# Editing a minibinder against 6-phosphogluconate phosphatase

The target was 6-phosphogluconate phosphatase from Pseudomonas, and the binder was a 66-residue miniprotein.

Target sequence: MNIAGVIFDCDGTLVDSERLAAGLLREILHQHQVLLSVEEVLQRFRGVQFALCLEGLCRDYPWLPSDEIETEFRARTLPLLRERLEEMPGAVDFVRNLALPKCVASNGPRSKIETCLSTVGLLDVFHGLIVSAYEVQSWKPSPVLIEHAAELLGLPPTQCLLVEDSVPGVEAGLGAGAQVAGYGDTDFSAFMGNANFHRVKDFGELRELVQRIS

Starting binder: MLTDLEKYEMYEIAKSALENGGTSKSSSGEEREISEEEIDSALAYEEGEPYDEEDLEEIYFEFVFR

The two are predicted to dock like this:
Amino acid sequence: MNIAGVIFDCDGTLVDSERLAAGLLREILHQHQVLLSVEEVLQRFRGVQFALCLEGLCRDYPWLPSDEIETEFRARTLPLLRERLEEMPGAVDFVRNLALPKCVASNGPRSKIETCLSTVGLLDVFHGLIVSAYEVQSWKPSPVLIEHAAELLGLPPTQCLLVEDSVPGVEAGLGAGAQVAGYGDTDFSAFMGNANFHRVKDFGELRELVQRIS
Amino acid sequence: MLTDLEKYEMYEIAKSALENGGTSKSSSGEEREISEEEIDSALAYEEGEPYDEEDLEEIYFEFVFR
């Protein structure tokens, strides 16, 4: 059970893209007299297609001009991602001090992955070490993306630790036979009986885990 | 405003949809529909023909962000 390499998810694990987008939506809602906190917006927004999230908001707040909100959100989201994206707390320091071989495996296209990593100052670390589902033509929860990531590191999946904040990502890693660190606040209760699954709330706990199993 | 690499990626998403009855995979892993108009714009981009950049931006929003 000794790991020799680490595979990182990008969105929600290394970069805080969901909170950034939720903050923008909150700002737009405020302009239309809906005063939700970022956390309340995030609860509706995380893991939900935007059209469905907006439909629910308009049901709760019938005066919201859905078309205008959608137009503004779409127009402002990509520039905001390029300009204001932040790391998940402690992520950059952890990655730069990690002595093990490492790569990124993401369901996003390469351009988005590279933009996100560049914005938080990690692109240099992961040069040539990025696997995109769009290039592999296989998306989480299929294990295939993780198998490709392990191959990129020259390791069997059984010697890799996948760090993931999502249920589909955890499923992909476990399906590949990897060790999986479930990061953050997601409900991972379904996996707590799996010997290859480890819950870590933050990068401090992740560091402790890596020290134990590497 | 999408970069050339981003536009090419949207073309590949649209091409996949053309091969699969109008749907392609999003970053969530779900199959989502792409309109015929958006597919036509993405194909025109790759062919060096006039296209509506807003159509490619729509694909990006639906498949990359959400």
């Amino acid at each position: 059970m000794n790991i020799a390499g680490v595979i990182f998810d990008c969105d929600g694990t290394l970069v805080d893209s969901e909170r950034l987008a939720a903050g923008l939506l909150r700002e737009i809602l405020h302009q239309h007299q809906v005063l939700l906190s970022v956390e309340e917006v995030l609860q509706r927004f995380r893991g939900v297609q935007f059209a469905l999230c907006l439909e629910g908001l308009c049901r709760d707040y019938p005066w919201l001009p859905s078309d205008e909100i959608e137009t503004e959100f779409r127009a402002r989201t990509l520039p905001l991602l390029r300009e204001r994206l932040e790391e998940m707390p402690g992520a950059v320091d952890f990655v730069r001090n990690l002595a093990l071989p490492k790569c990124v495996a993401s369901n996003g296209p390469r351009s988005k992955i590279e933009t996100c990593l560049s914005t938080v100052g990690l692109l240099d670390v992961f040069h040539g070490l990025i696997v995109s589902a769009y290039e592999v033509q296989s998306w989480k929860p299929s294990p295939v993306l993780i198998e490709h990531a392990a191959e990129l590191l020259g390791l069997p999946p059984t010697q890799c630790l996948l760090v993931e904040d999502s249920v589909p990502g955890v499923e992909a890693g476990l399906g590949a036979g990897a060790q999986v660190a479930g990061y953050g606040d997601t409900d991972f209760s379904a996996f707590m009986g799996n010997a290859n699954f480890h819950r870590v709330k933050d990068f401090g706990e992740l560091r402790e885990l890596v020290q134990r199993i590497s | 405003m999408l970069t050339d690499l981003e536009k090419y990626e949207m073309y590949e998403i649209a091409k996949s949809a053309l091969e699969n009855g109008g749907t392609s995979k999003s970053s969530s892993g779900e199959e989502r529909e792409i309109s015929e108009e958006e597919i036509d714009s993405a194909l025109a981009y790759e062919e060096g023909e006039p296209y509506d950049e807003e159509d490619l931006e729509e694909i990006y929003f639906e498949f990359v962000f959400r």

The target's site combined a hydrophobic patch (F45, F50, F73, L78, L81), charged residues (E18, R74, R82), a stretch running from N107 to K112, and the aromatic rings of Y134 and W139. All structures and binding changes described here were computed predictions, not experimental observations.

Each mutant was built on the current lead, initially the starting binder, and compared with it. Residues below belong to the binder unless identified as the target's.

## Mutant 1

By the model's reckoning, the K25->A, E62->S mutant was a far weaker binder than the current lead. K25, on strand 1, had rested against target W139, while E62, on helix 3, had formed a salt bridge with target R74 despite the like charge of target E70 nearby. Shortening both side chains may have sacrificed that packing and pairing, though the mutant could not be placed reliably.

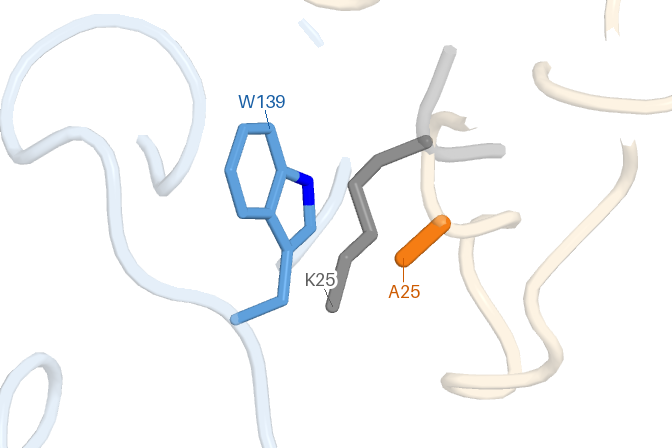
K25->A near target W139, with the old side chain gray, the new one orange and the target blue. The close-ups each come from a single predicted structure, whose polar contacts are dashed; the discussion ignores those that don't recur across predictions.

## Mutant 2

With M1->R, L5->E, F61->Y and F65->L, the binder was expected to bind much less tightly. L5 had touched target S111, F61 had lain against target F50, F73 and R74, and F65 against target T77 and L81. No dependable pose emerged. Added polarity at packing positions was a possible cause, but the four edits could not be separated.

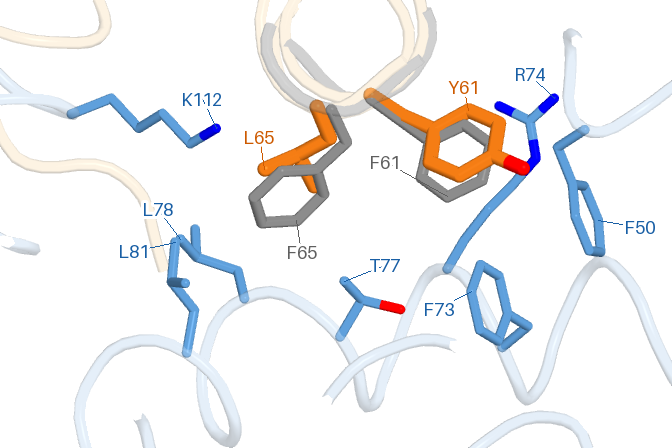
F65->L and F61->Y laid onto the earlier pose, near target F50, F73, T77 and L81.

## Mutant 3

S27->A and F61->Y made what was likely a far poorer binder than the current lead, as modelled. Loop residue S27 had made backbone hydrogen bonds to target N107 and Y134, which alanine could in principle keep. Tyrosine added a hydroxyl to a ring that had sat against target F50 and F73, perhaps an unfavorable place for a polar group. With the pose uncertain, either edit could have been responsible.

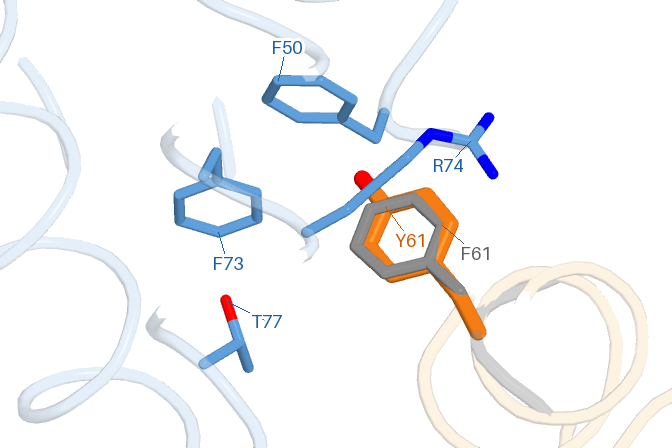
F61->Y laid onto the earlier pose, near target F50, F73, R74 and T77.

## Mutant 4

Once E6->Y and K25->L were made, the predicted interaction with the target was severely undermined. E6, on helix 1, had formed a salt bridge with target R82, which neutral tyrosine could not reproduce. Branched leucine may also have fitted target W139 less well than lysine's long, flexible chain. The new contacts could not be established.

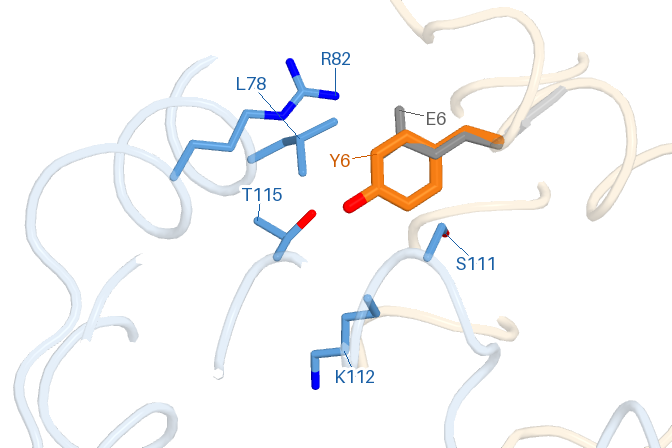
E6->Y laid onto the earlier pose, near target L78, R82 and S111.

## Mutant 5

L2->M with S16->I gave a better predicted binder. L2 had grazed target L78 and R82, whereas methionine brushed only the latter. On helix 1, S16 had lacked a steady partner, and isoleucine just reached target Q137. Such light contacts did not explain the gain. This mutant became the current lead.

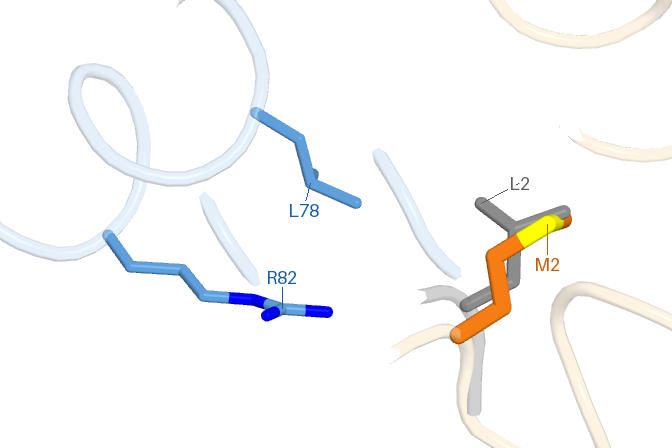
L2->M near target L78 and R82.

## Mutant 6

In the presence of K25->E, E30->T, E33->D and E58->I, modelled binding appeared greatly diminished. E30 and E33, on strand 2, had made little or no contact, whereas K25 had leaned on target W139 and E58 on target R74. Those last two positions were the likelier culprits, although no trustworthy pose was available to check.

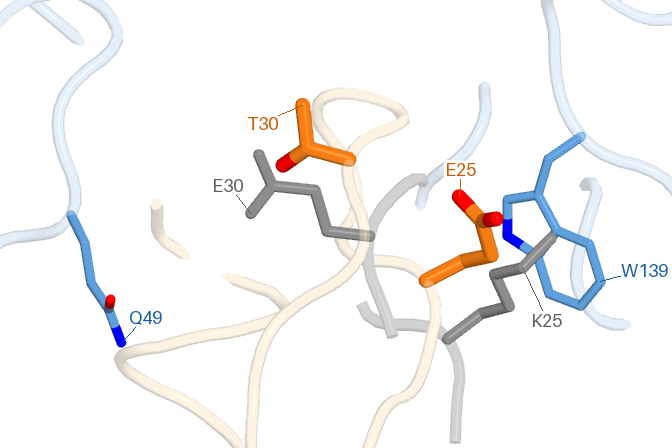
K25->E and E30->T with target Q49 and W139.

## Mutant 7

The model rated the K25->E, R32->Y mutant a far weaker binder than the current lead, and could not settle on its placement. R32 had no steady contact in this lead, which directed suspicion toward position 25. Lysine offers an aromatic ring such as target W139 a hydrocarbon stem and a positive tip, whereas glutamate is shorter and negative.

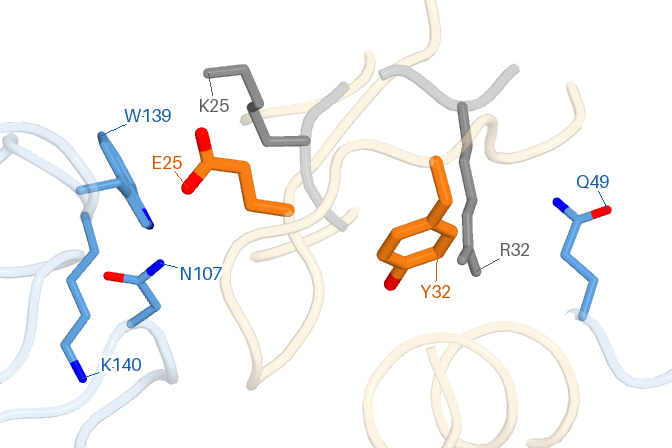
K25->E and R32->Y with target Q49, N107, W139 and K140.

## Mutant 8

With Y8->K, I39->V, E62->D and F65->L, the binder was expected to bind more tightly. Positions 8 and 39 made no steady contact before or after. E62 had no lasting partner in the current lead, but the shorter aspartate formed a salt bridge with target R74. F65 had touched target A21, F73, T77 and L81, while leucine settled against target T77 and L78.

Elsewhere, Y60 gained contact with target K112, and R66 with target F50. Smaller side chains may have let helix 3 seat better, though no edit was tested alone. All four were carried forward.

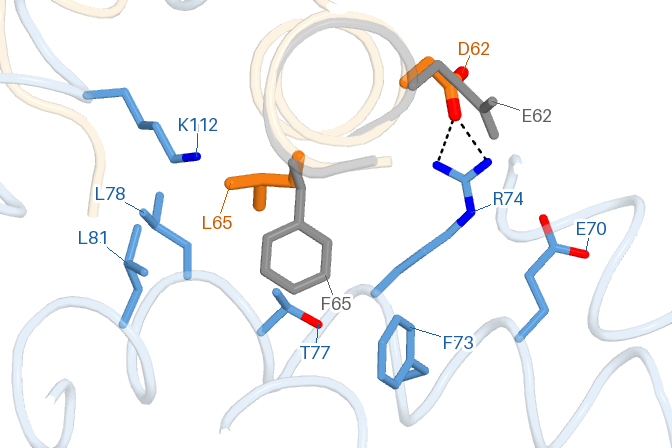
F65->L and E62->D near target F73, R74, T77, L78 and L81.

## Mutant 9

L5->K, S24->N, V39->I and L65->F yielded a likely poorer binder than the current lead, according to the prediction. Yet K5 kept its contact with target S111 and added a salt bridge to target E114, N24 brushed target Q137 and W139, and S27 and E30 gained hydrogen bonds.

Against that, phenylalanine at 65 traded target L78 for target A21 and F73, E9 lost its packing against target P109, and Y60 parted from target K112. The result was consistent with leucine fitting better at 65, and showed that extra polar contacts did not guarantee improvement.

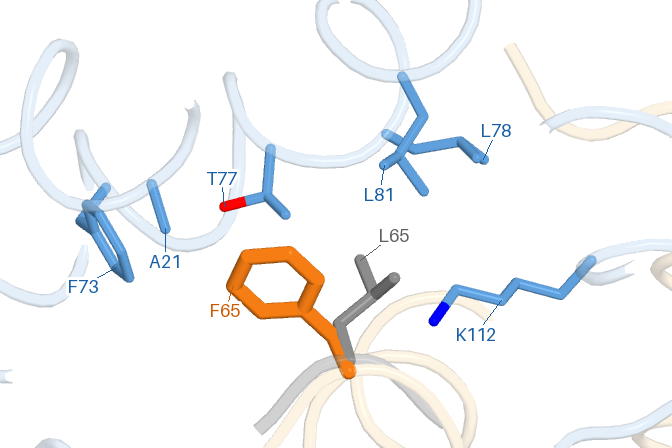
L65->F near target A21, F73, T77 and L78.

## Mutant 10

Once M1->Y and M2->L were made, the computed interaction with the target was strengthened. Position 1 kept its backbone hydrogen bond to target R82, and the restored L2 again grazed target L78 and R82. Farther away, E58 gained a salt bridge with target R74, while E9 lost a hydrogen bond to the backbone of target R110 and Y60 lost contact with target K112. These mixed shifts offered no clear explanation. The mutant became the current lead.

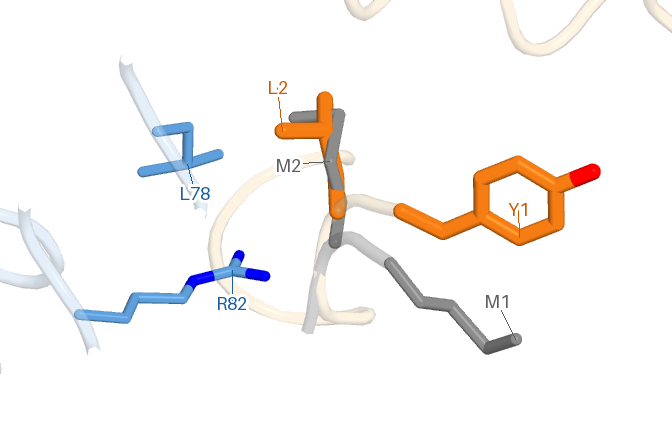
M1->Y and M2->L near target L78 and R82.

## Mutant 11

T3->V, E58->D, Y60->F and R66->W together gave a much worse predicted binder, with no reliable pose. R66 had paired with target E18, hydrogen-bonded to the backbone of target F45 and V48, and lain against target F45 and F50. Tryptophan could supply bulk but not that polar network. The other edits may also have mattered, since E58 had paired with target R74, Y60 had touched target L78, and T3 had skimmed target R82.

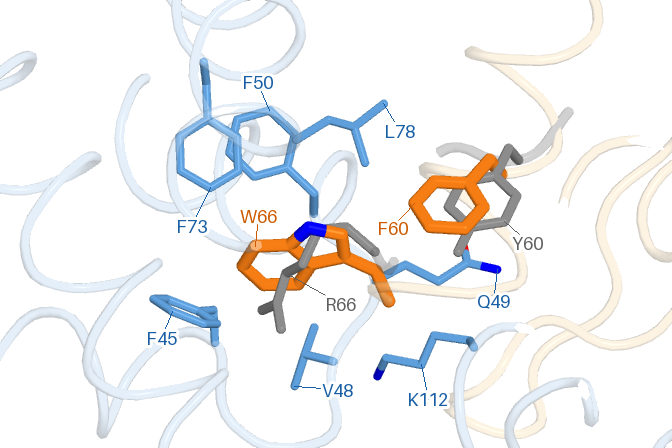
R66->W and Y60->F near target F45, V48, F50 and L78.

## Mutant 12

In the presence of F61->W and D62->E, predicted binding appeared diminished. Tryptophan kept the contacts with target F50, F73 and R74, but glutamate lost the salt bridge to target R74. Although E9 and S27 gained hydrogen bonds, R66 lost its salt bridge with target E18, L65 left target L78, and R32 left target Q49. The larger ring, the longer acid or both may have shifted helix 3.

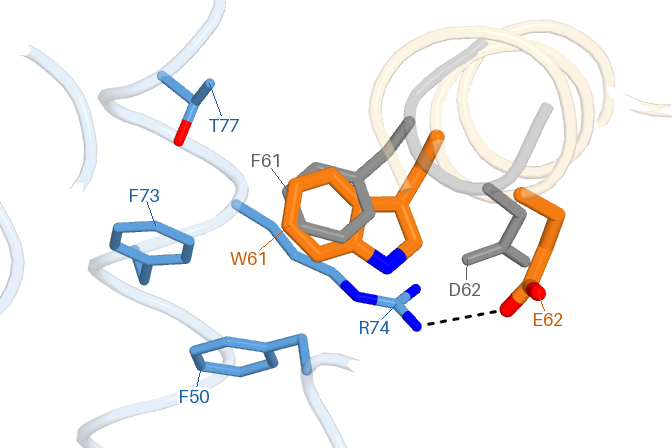
F61->W and D62->E near target F50, F73, R74 and T77.

## Mutant 13

By the model's estimate, the E9->L, F63->W mutant was a far weaker binder than the current lead. E9, on helix 1, had nestled against target P109 and hydrogen-bonded to both the side chain and backbone of target S111. Leucine's side chain could make neither bond. F63 had made a backbone hydrogen bond to target Y134, which a bulkier ring might have disturbed. The mutant's placement remained unresolved.

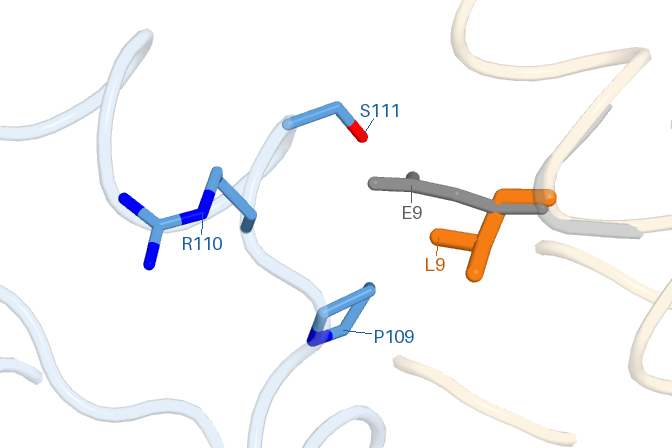
E9->L laid onto the earlier pose, near target P109, R110 and S111.

## Mutant 14

With K7->L, I13->F, K25->E and E58->Q, the binder was expected to bind far less tightly, and no credible pose was found. K7 had no steady partner, but I13 had rested on target Y134, where phenylalanine might have been too large. The mutant also lost the lysine beside target W139 and the charge at 58 that had paired with target R74, leaving several possible causes.

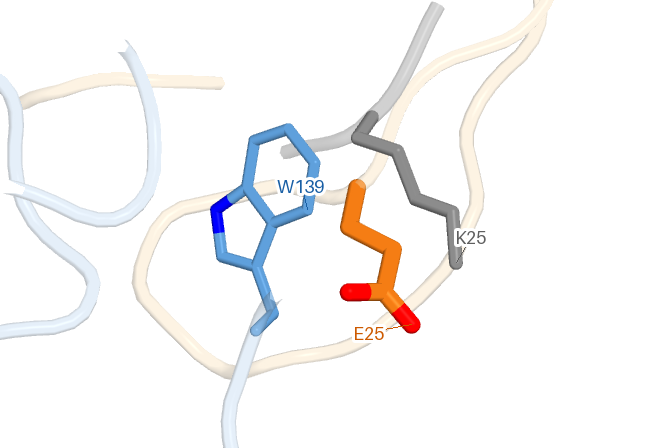
K25->E near target W139.

## Mutant 15

S27->R, E30->Q, F61->Y and V64->A made what the model judged a likely much poorer binder than the current lead. S27 had sat close enough for backbone bonds to target N107 and Y134, perhaps leaving little room for arginine. Alanine offered less surface where V64 had met target P109 and K112, and position 61 again gained a hydroxyl. E30 had only skimmed target Q49. Without a firm pose, these explanations stayed tentative.

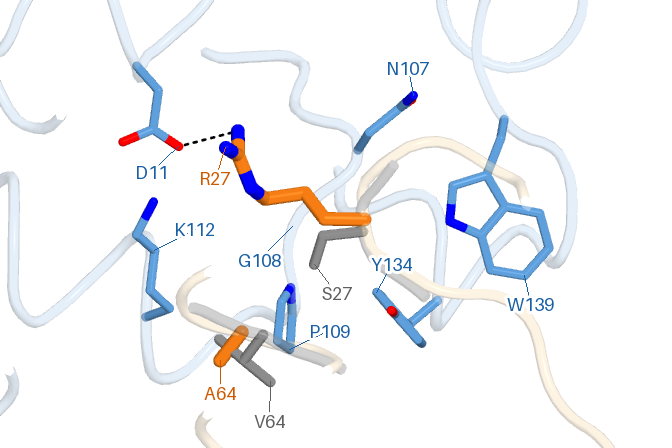
S27->R and V64->A near target N107, P109, K112 and Y134.

## Mutant 16

Once Y1->F and R66->L were made, the modelled interaction was sharply weakened, and the binder's position became uncertain. Y1 had bonded to target R82 through its backbone, which phenylalanine could also do. The likelier loss was at 66, where leucine could replace neither the salt bridge to target E18 nor the hydrogen bonds to target F45 and V48.

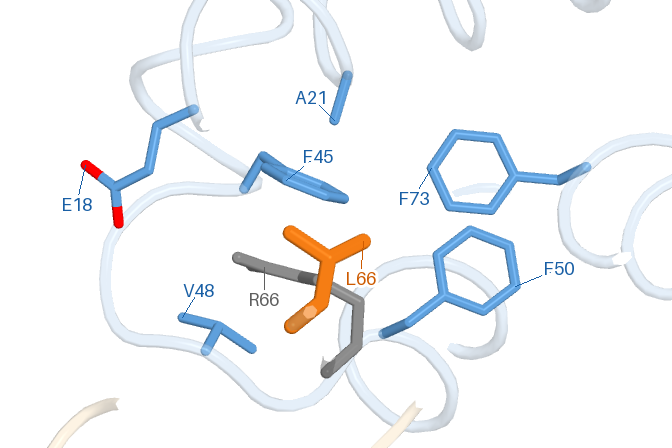
R66->L near target E18, F45, V48 and F50.

## Mutant 17

Y1->F, E9->K, V64->I and R66->G gave a far worse predicted binder, with no dependable pose. Glycine removed the whole side chain that had reached target E18, and lysine put a hydrogen-bond donor where E9 had accepted bonds from target S111. These changes probably outweighed the more conservative edits at 1 and 64.

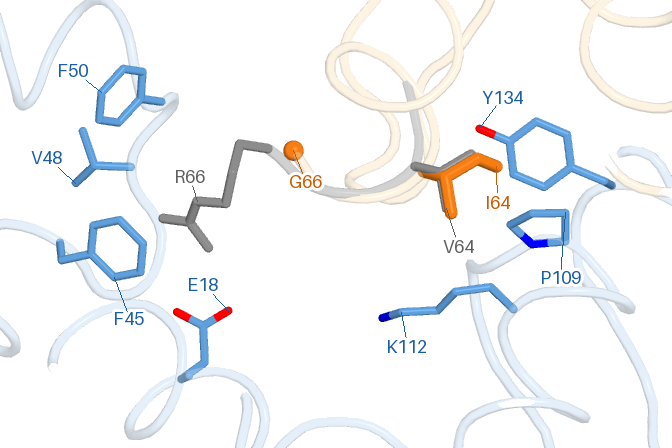
R66->G and V64->I laid onto the earlier pose, near target E18, F45, P109 and K112.

## The final design

Mutant 10 was the best overall, with a confidently modelled interface and far better predicted binding than the start. Its net edits were M1->Y, Y8->K, S16->I, I39->V, E62->D and F65->L.

Final binder: YLTDLEKKEMYEIAKIALENGGTSKSSSGEEREISEEEVDSALAYEEGEPYDEEDLEEIYFDFVLR

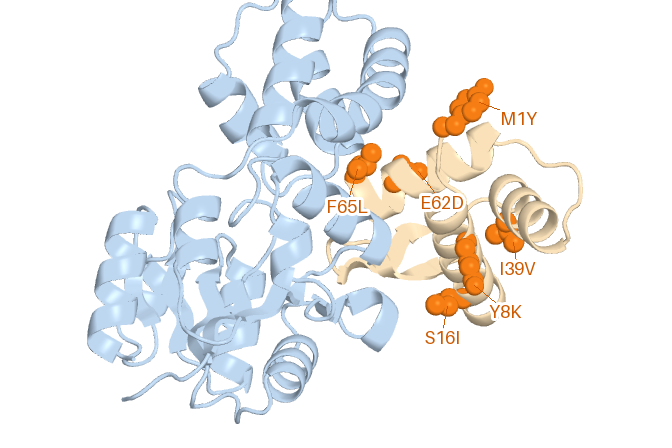
The whole final complex, with the target pale blue, the binder pale orange and side chains that differ from the start as orange spheres.

## What this target wanted from a binder

The predictions favored a helix 3 with well-sized hydrophobic side chains: phenylalanine at 61 against target F50 and F73, valine at 64 against target P109 and K112, and leucine at 65 against target T77 and L78, with Y60 also touching the latter. They favored complementary charges alongside, with D62 and E58 facing target R74 and E6 facing target R82.

Three long, charged side chains seemed to serve as anchors: E9 bonding to target S111, K25 lying against target W139, and R66 engaging target E18, F45, V48 and F50. Every mutant that replaced one fared far worse in the model, although each carried other edits too. Backbone bonds from positions 25 to 27 to target N107, Y134 and W139 added to the interface, with a small serine retained at 27.

The predictions therefore favored keeping those anchors, and avoiding charge reversal at 9 or 25, uncharged residues at 66, and a hydroxyl or larger ring at 61.